# Side-chain changes in a minibinder against a MafI family immunity protein

The target is a MafI family immunity protein from a viral metagenome, or possibly one domain of it.

Target sequence: MKVTNTDLLKNRYKYSIDILEQNIVENHLDEKILLATQKLTPEFCVKYILDLDIEGGGEESYIFDVCYILGFQKHITEKELMDLIST

Starting binder: SNYLTYKLLEEHMEGLSPKTKEVLINVLKDNFGEDFPEDASVVIDVFSYLLLDIFKNIDSGNPNIDEEEADEITDETIDLLEKLVEEEQQ

Predicted structure:
Amino acid sequence: MKVTNTDLLKNRYKYSIDILEQNIVENHLDEKILLATQKLTPEFCVKYILDLDIEGGGEESYIFDVCYILGFQKHITEKELMDLIST
Amino acid sequence: SNYLTYKLLEEHMEGLSPKTKEVLINVLKDNFGEDFPEDASVVIDVFSYLLLDIFKNIDSGNPNIDEEEADEITDETIDLLEKLVEEEQQ
């Protein structure tokens, strides 16, 4: 199933995580639009949304940190995200 | 790549309600002032993020937001975004 950024804006909270995962790379789905329009899982957020360059890369441009994600995804807890990060 | 001028964008905006047109023109002026971007992808991003701000205010229950007016702005802006995306893909 093809899903675009415009589809996300049109259809809030409609798409399953499996469909979003199939489309995020191929259709260049925007992280902010995903966060604001769809119900995500902690695993999806860590894999595709969270900026993990904290330890080895540029730390000056983080816009998708844990606090940012939790502001949009009210069903996700800080512990769930931190447990996935600490592996 | 597609280039977008102020006049071409206004042509795409012709079918919008006066309120939606006012909102979109204001956000463009706030982001670009008098210098209008030629790249439609930049305009698409600005309008998409406007919608996200509207969604955030509706979801938070902001009493200053008229939800019926916000729904109209949202629907019309999404229709405009679809036209802009199609033009960019040509």

All structures and effects on binding here are computed by a predictive model, not measured.

## Helix 4 near target Thr6

The first variant changes valine 85 to glutamate in binder helix 4, and predicted affinity rises sharply. Valine only grazes target Thr6, whereas the longer, polar glutamate forms a hydrogen bond with it, a plausible source of the gain. In helix 3, binder Tyr49 also settles against target Asp30, and binder Leu52 against target Leu9. This variant becomes the incumbent, the best design so far and the base for further changes.

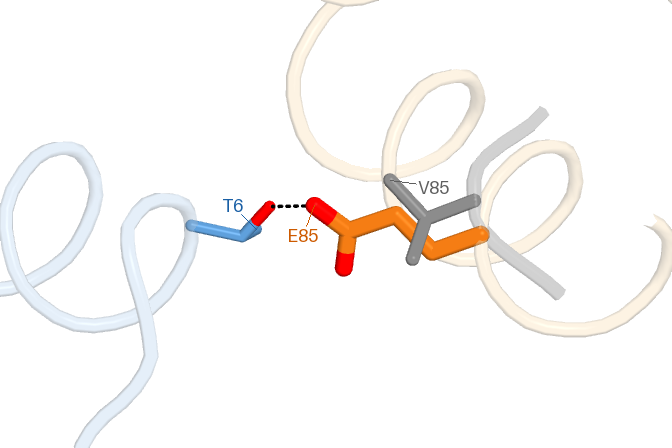
Valine 85 to glutamate beside target Thr6, with the old side chain gray, the new one orange and the target's residues blue. Dashes in these pictures mark polar contacts in a single prediction; a bond that most other predictions lack is treated as absent in the text.

## Helix 3, from target Asp30 to Arg12

Changing tyrosine 49 to arginine in helix 3 ranks far worse than the incumbent. Tyrosine hydrogen-bonds to target Asp30 and lies against both Asp30 and Lys32. Arginine trades these contacts for a hydrogen bond to target Tyr62. Elsewhere, binder Asp59 gains a hydrogen bond to target Tyr13, while binder Leu52 leaves target Leu9. The new bonds apparently cannot replace what the ring supplies, so Tyr49 stays.

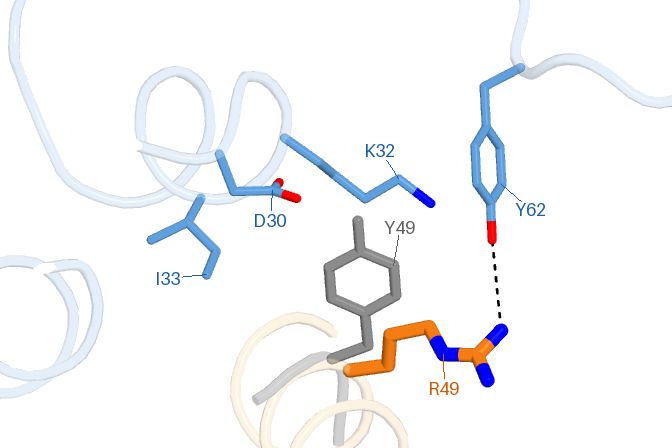
Tyrosine 49 to arginine, with target Asp30, Lys32, Ile33 and Tyr62.

With leucine 52 changed to tyrosine, the binder is predicted to bind far more weakly. One helical turn past position 49, leucine nestles among target Leu9, Lys32, Ile33 and Ala36. The variant cannot be placed reliably on the target, so its contacts are unknown, but a rigid phenol ring may be too bulky for that space.

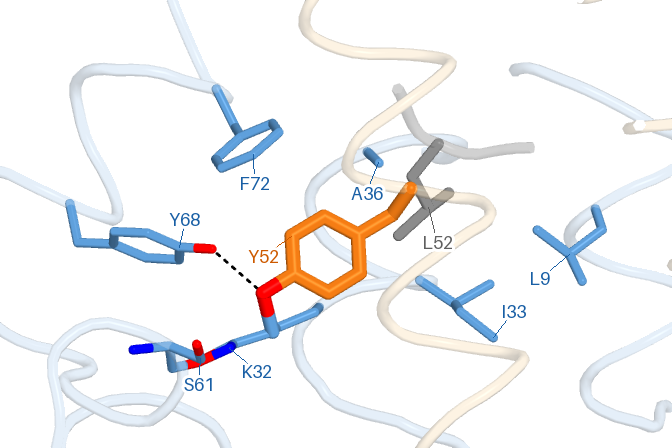
Leucine 52 to tyrosine, with target residues including Leu9, Lys32, Ile33 and Ala36.

Another turn along, changing phenylalanine 55 to glutamate scores far below the incumbent. The phenyl ring rests against target Arg12 and Thr37. Glutamate could in principle pair with that arginine, but no trustworthy arrangement emerges. The site seems to prefer a flat, nonpolar surface to a complementary charge.

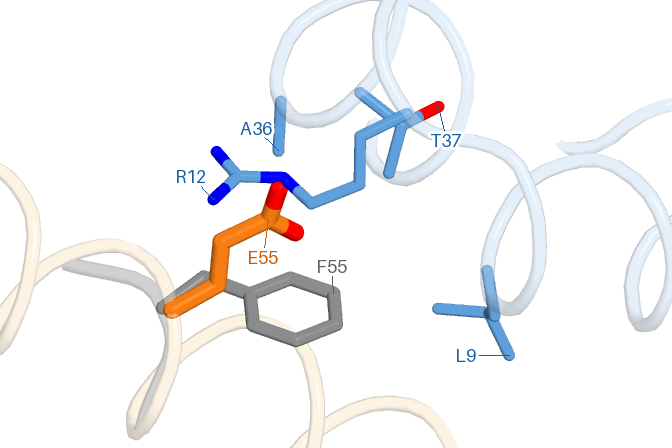
Phenylalanine 55 to glutamate, overlaid on the incumbent's pose beside target Leu9, Arg12, Ala36 and Thr37.

The next variant changes phenylalanine 55 to tryptophan, and predicted affinity falls steeply. Tryptophan keeps the aromatic character of the side chain that meets target Arg12 and Thr37, yet its placement is uncertain. Aromaticity alone is evidently insufficient, and the larger ring system may not fit.

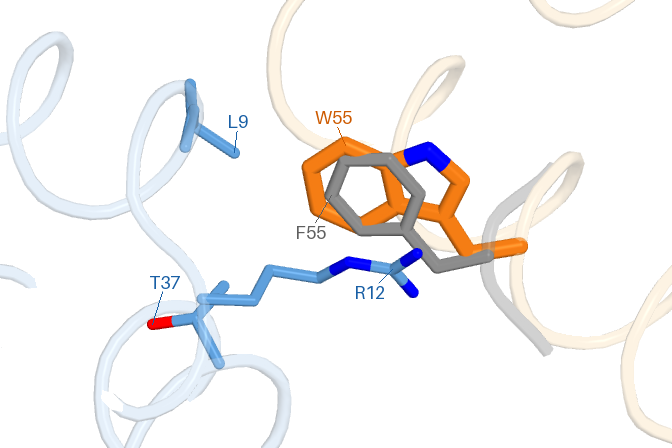
Phenylalanine 55 to tryptophan near target Leu9, Arg12 and Thr37.

## The target stretch from Thr6 to Tyr13

A variant combining aspartate 59 to glutamate in helix 3 with isoleucine 78 to threonine in helix 4 is expected to be a much weaker binder. In the incumbent, Asp59 forms a salt bridge with target Arg12, and Ile78 leans on target Lys10. Glutamate lengthens the acid's reach, while threonine offers less nonpolar surface to the lysine's carbon chain. Either could matter, and the modelled complex is too uncertain to say more.

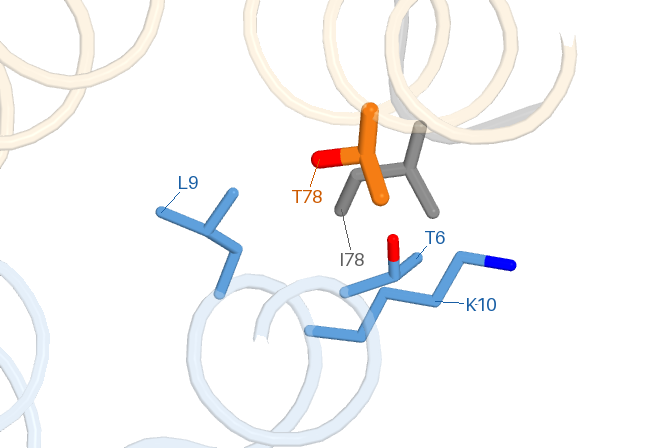
Isoleucine 78 to threonine, with target Thr6, Leu9 and Lys10.

Changing aspartate 59 to tryptophan on its own ranks far worse. A large neutral ring cannot keep the salt bridge to target Arg12, and the binder finds no dependable position. The lost charge, the added bulk or both may be responsible.

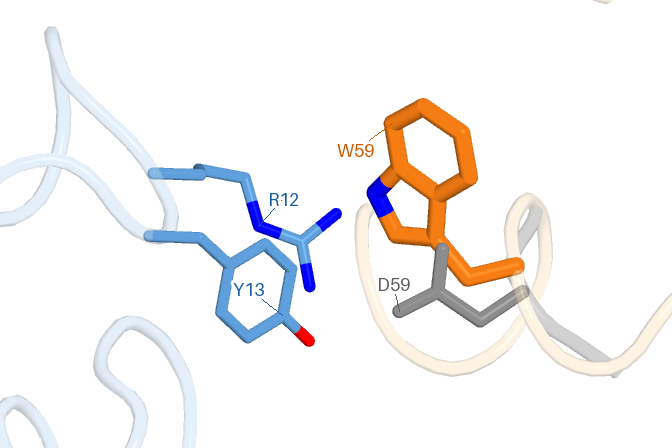
Aspartate 59 to tryptophan, superimposed on the incumbent's pose near target Arg12 and Tyr13.

When helix 4 takes both leucine 81 to valine and glutamate 85 to isoleucine, predicted affinity drops a long way. Binder Leu81 only brushes target Thr6 and Leu9, while Glu85 makes the hydrogen bond to Thr6. The new contacts are unresolved, but isoleucine's side chain cannot make that bond. Both replacements also branch near the backbone, which generally suits a helix less well.

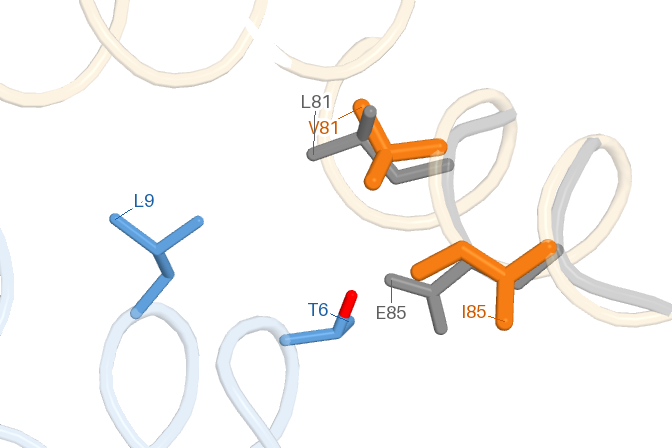
Leucine 81 to valine and glutamate 85 to isoleucine, overlaid on the incumbent's pose by target Thr6 and Leu9.

## Around target Asp30 and Lys32

Changing tyrosine 49 to glutamate gives a variant that scores far below the incumbent. Glutamate forms a salt bridge with target Lys32, but gives up the tyrosine's packing and its hydrogen bond to target Asp30. Binder Leu52 also loses touch with target Leu9. An exposed charge pair may be worth little here, especially with the target's own acid so close.

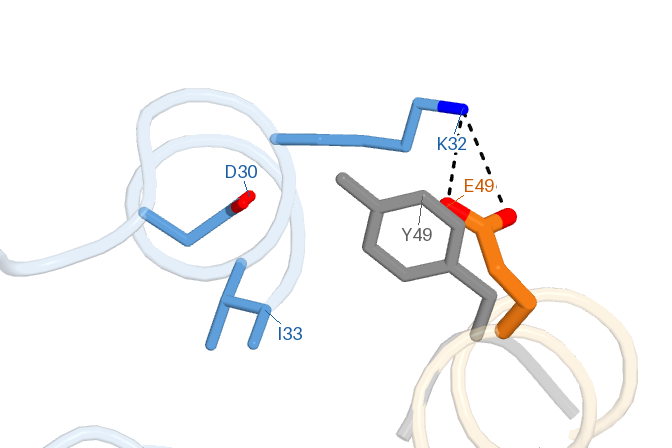
Tyrosine 49 to glutamate beside target Asp30, Lys32 and Ile33.

With a shorter acid, tyrosine 49 to aspartate, the design is again predicted to bind much more weakly. Aspartate likewise swaps the ring's contacts for a salt bridge to target Lys32, and binder Leu52 again parts from target Leu9. A hydrogen bond gained between binder Asp59 and target Tyr13 does not rescue it. Since both positive and negative replacements fare badly, position 49 probably depends on tyrosine's combination of ring and hydroxyl.

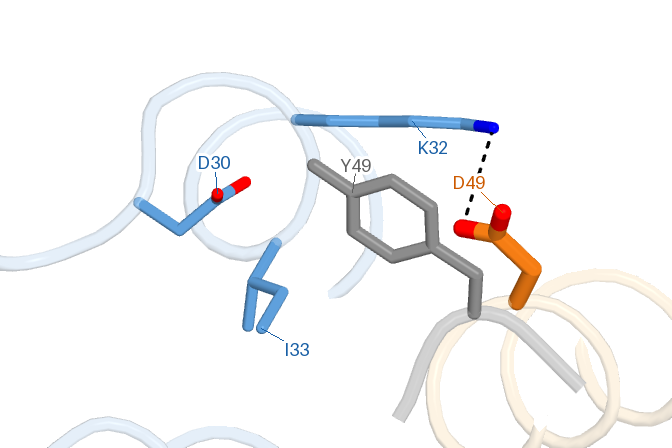
Tyrosine 49 to aspartate beside target Asp30, Lys32 and Ile33.

## Across the face of helices 3 and 4

Together, glutamate 82 to aspartate and glutamate 85 to lysine rank far worse. The incumbent's Glu82 forms a salt bridge with target Lys10, and its Glu85 bonds to target Thr6. The variant has no reliable geometry. A shorter acid might fall short of Lys10, or the added positive charge might repel it, but the two effects cannot be separated.

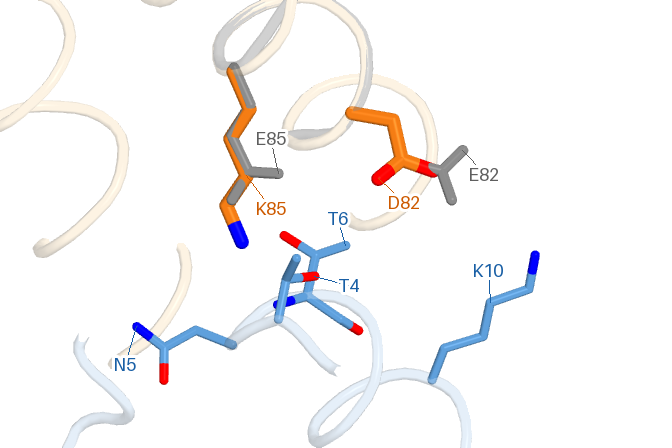
Glutamate 82 to aspartate and glutamate 85 to lysine, set on the incumbent's pose with target Thr4, Asn5, Thr6 and Lys10.

Pairing tyrosine 49 to asparagine with leucine 52 to glutamate lowers predicted affinity greatly, and leaves the binding mode unclear. Asparagine lacks the ring that covers target Asp30 and Lys32. Glutamate brings a charge to where leucine meets the nonpolar target residues Leu9, Ile33 and Ala36. Stripping water from an acid is costly, so both changes plausibly contribute.

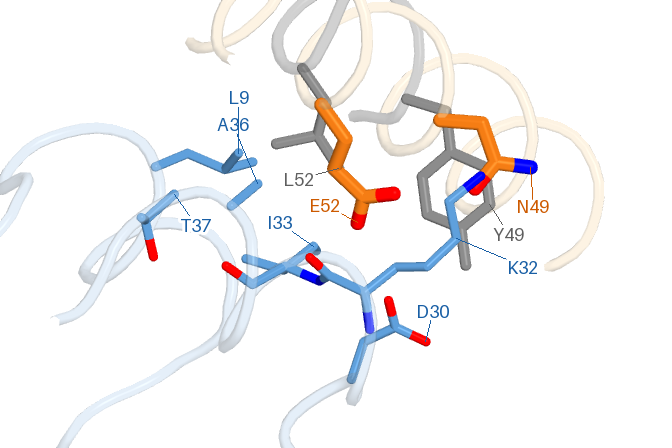
Tyrosine 49 to asparagine and leucine 52 to glutamate, with target residues including Leu9, Asp30, Lys32 and Ile33.

A variant carrying lysine 21 to glutamate and phenylalanine 55 to tyrosine is expected to be a far weaker binder, and it docks in no dependable way. Binder Lys21, in helix 2, has no lasting contact with the target. Suspicion therefore falls on the hydroxyl added to the ring beside target Arg12 and Thr37, although the charge reversal could affect the binder's own fold.

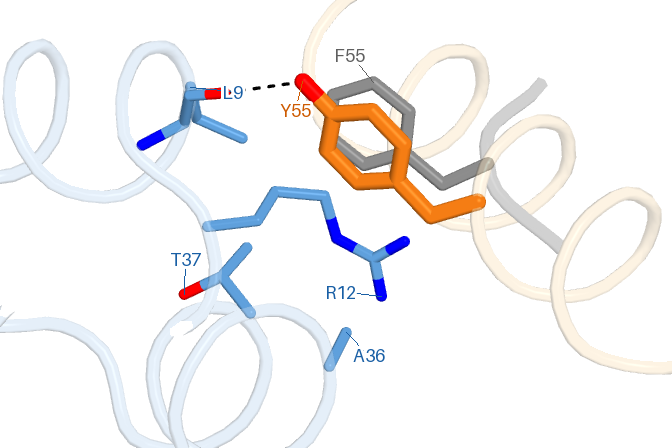
Phenylalanine 55 to tyrosine near target Leu9, Arg12, Ala36 and Thr37.

Changing leucine 51 to tyrosine and phenylalanine 55 to isoleucine, both in helix 3, scores far below the incumbent. Binder Leu51 sits against target Leu9, where tyrosine may be too large. Isoleucine stays hydrophobic but lacks the flat face that phenylalanine presents to target Arg12 and Thr37. With no credible placement for the variant, both explanations remain inferences.

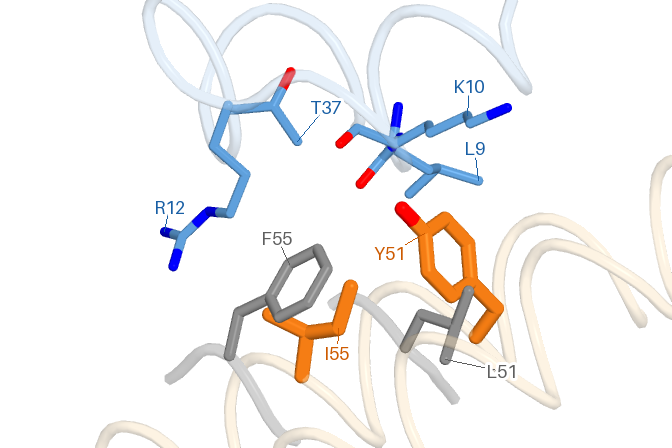
Leucine 51 to tyrosine and phenylalanine 55 to isoleucine, overlaid on the incumbent's pose with target Leu9, Lys10, Arg12 and Thr37.

In helix 4, leucine 81 to arginine comes with glutamate 82 to aspartate, and predicted affinity falls sharply. Arginine puts a long, charged side chain where leucine lightly meets target Thr6 and Leu9. Aspartate shortens the acid that pairs with target Lys10. The resulting contacts are uncertain, and because Asp82 has appeared only alongside other changes, its own cost is unknown.

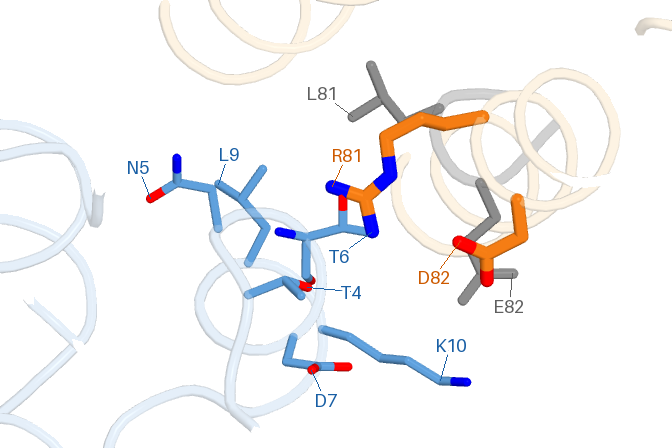
Leucine 81 to arginine and glutamate 82 to aspartate, set on the incumbent's pose near target residues including Thr6, Leu9 and Lys10.

In helix 3, aspartate 45 to lysine comes with leucine 52 to alanine, and the design is predicted to bind more tightly. Binder Asp45 has no stable target contact, while Lys45 just reaches target Asp30, perhaps replacing repulsion with mild attraction. Ala52 keeps contact with target Lys32 but lets go of Leu9, Ile33 and Ala36.

Its neighbours gain contacts: binder Ser48 meets target Ile33, binder Asp53 forms a salt bridge with target Lys32, and binder Phe55 reaches target Leu9. The smaller side chain may let the helix seat differently, though neither change can take the credit alone. Both are carried forward with Glu85 in the new incumbent.

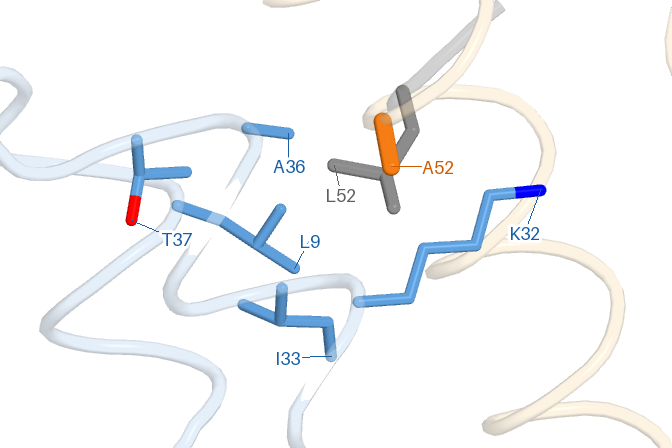
Leucine 52 to alanine, with target Leu9, Lys32, Ile33, Ala36 and Thr37.

Changing phenylalanine 55 to serine and aspartate 59 to tyrosine ranks far worse than this incumbent, in which Phe55 contacts target Leu9, Arg12 and Thr37. Binder Asp59 has both its salt bridge to target Arg12 and a hydrogen bond to target Tyr13. The variant's placement is unreliable, but serine removes most of the packing surface and tyrosine removes the charge, probably loosening the hold around Arg12. Neither change is kept.

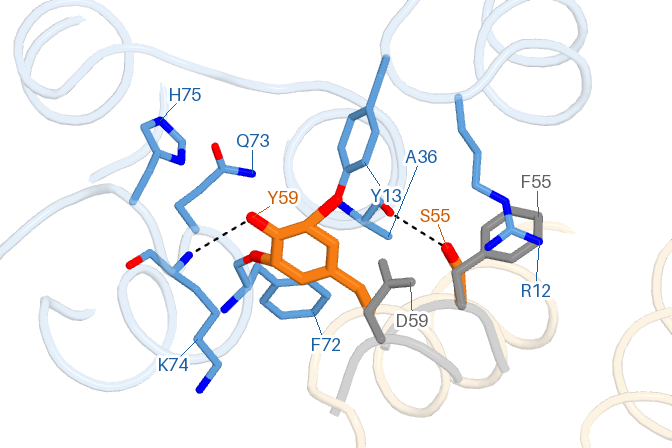
Phenylalanine 55 to serine and aspartate 59 to tyrosine, with target residues including Arg12, Tyr13, Ala36 and Phe72.

## The whole interface

The best design overall carries aspartate 45 to lysine, leucine 52 to alanine and valine 85 to glutamate. It ranks far better than the start, and its interface is predicted with confidence.

Final binder: SNYLTYKLLEEHMEGLSPKTKEVLINVLKDNFGEDFPEDASVVIKVFSYLLADIFKNIDSGNPNIDEEEADEITDETIDLLEKLEEEEQQ

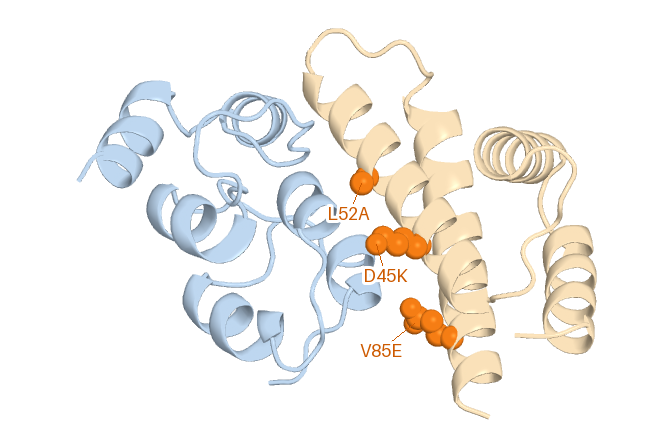
The final complex, with the target pale blue, the binder pale orange and the side chains that differ from the start as orange spheres.

On binder helix 3, the predictions favor tyrosine at 49 against target Asp30, Lys32 and Ile33, phenylalanine at 55 against target Leu9, Arg12 and Thr37, and aspartate at 59 for target Arg12 and Tyr13. They also favor a small alanine at 52 when paired with lysine at 45. In support, binder Ser48 meets target Ile33, Leu51 meets target Leu9, Asp53 pairs with target Lys32, and Lys56 rests on target Phe72.

On helix 4, they favor a hydrogen-bonding glutamate at 85 for target Thr6. Nonpolar Ile78 against target Leu9 and Lys10, and the long acid Glu82 for Lys10, also look worth keeping, though that evidence comes from paired changes.

The predictions argue against trading the rings at binder positions 49 and 55 for charges, even when a new salt bridge appears at 49, and against bulkier aromatics at 52, 55 or 59.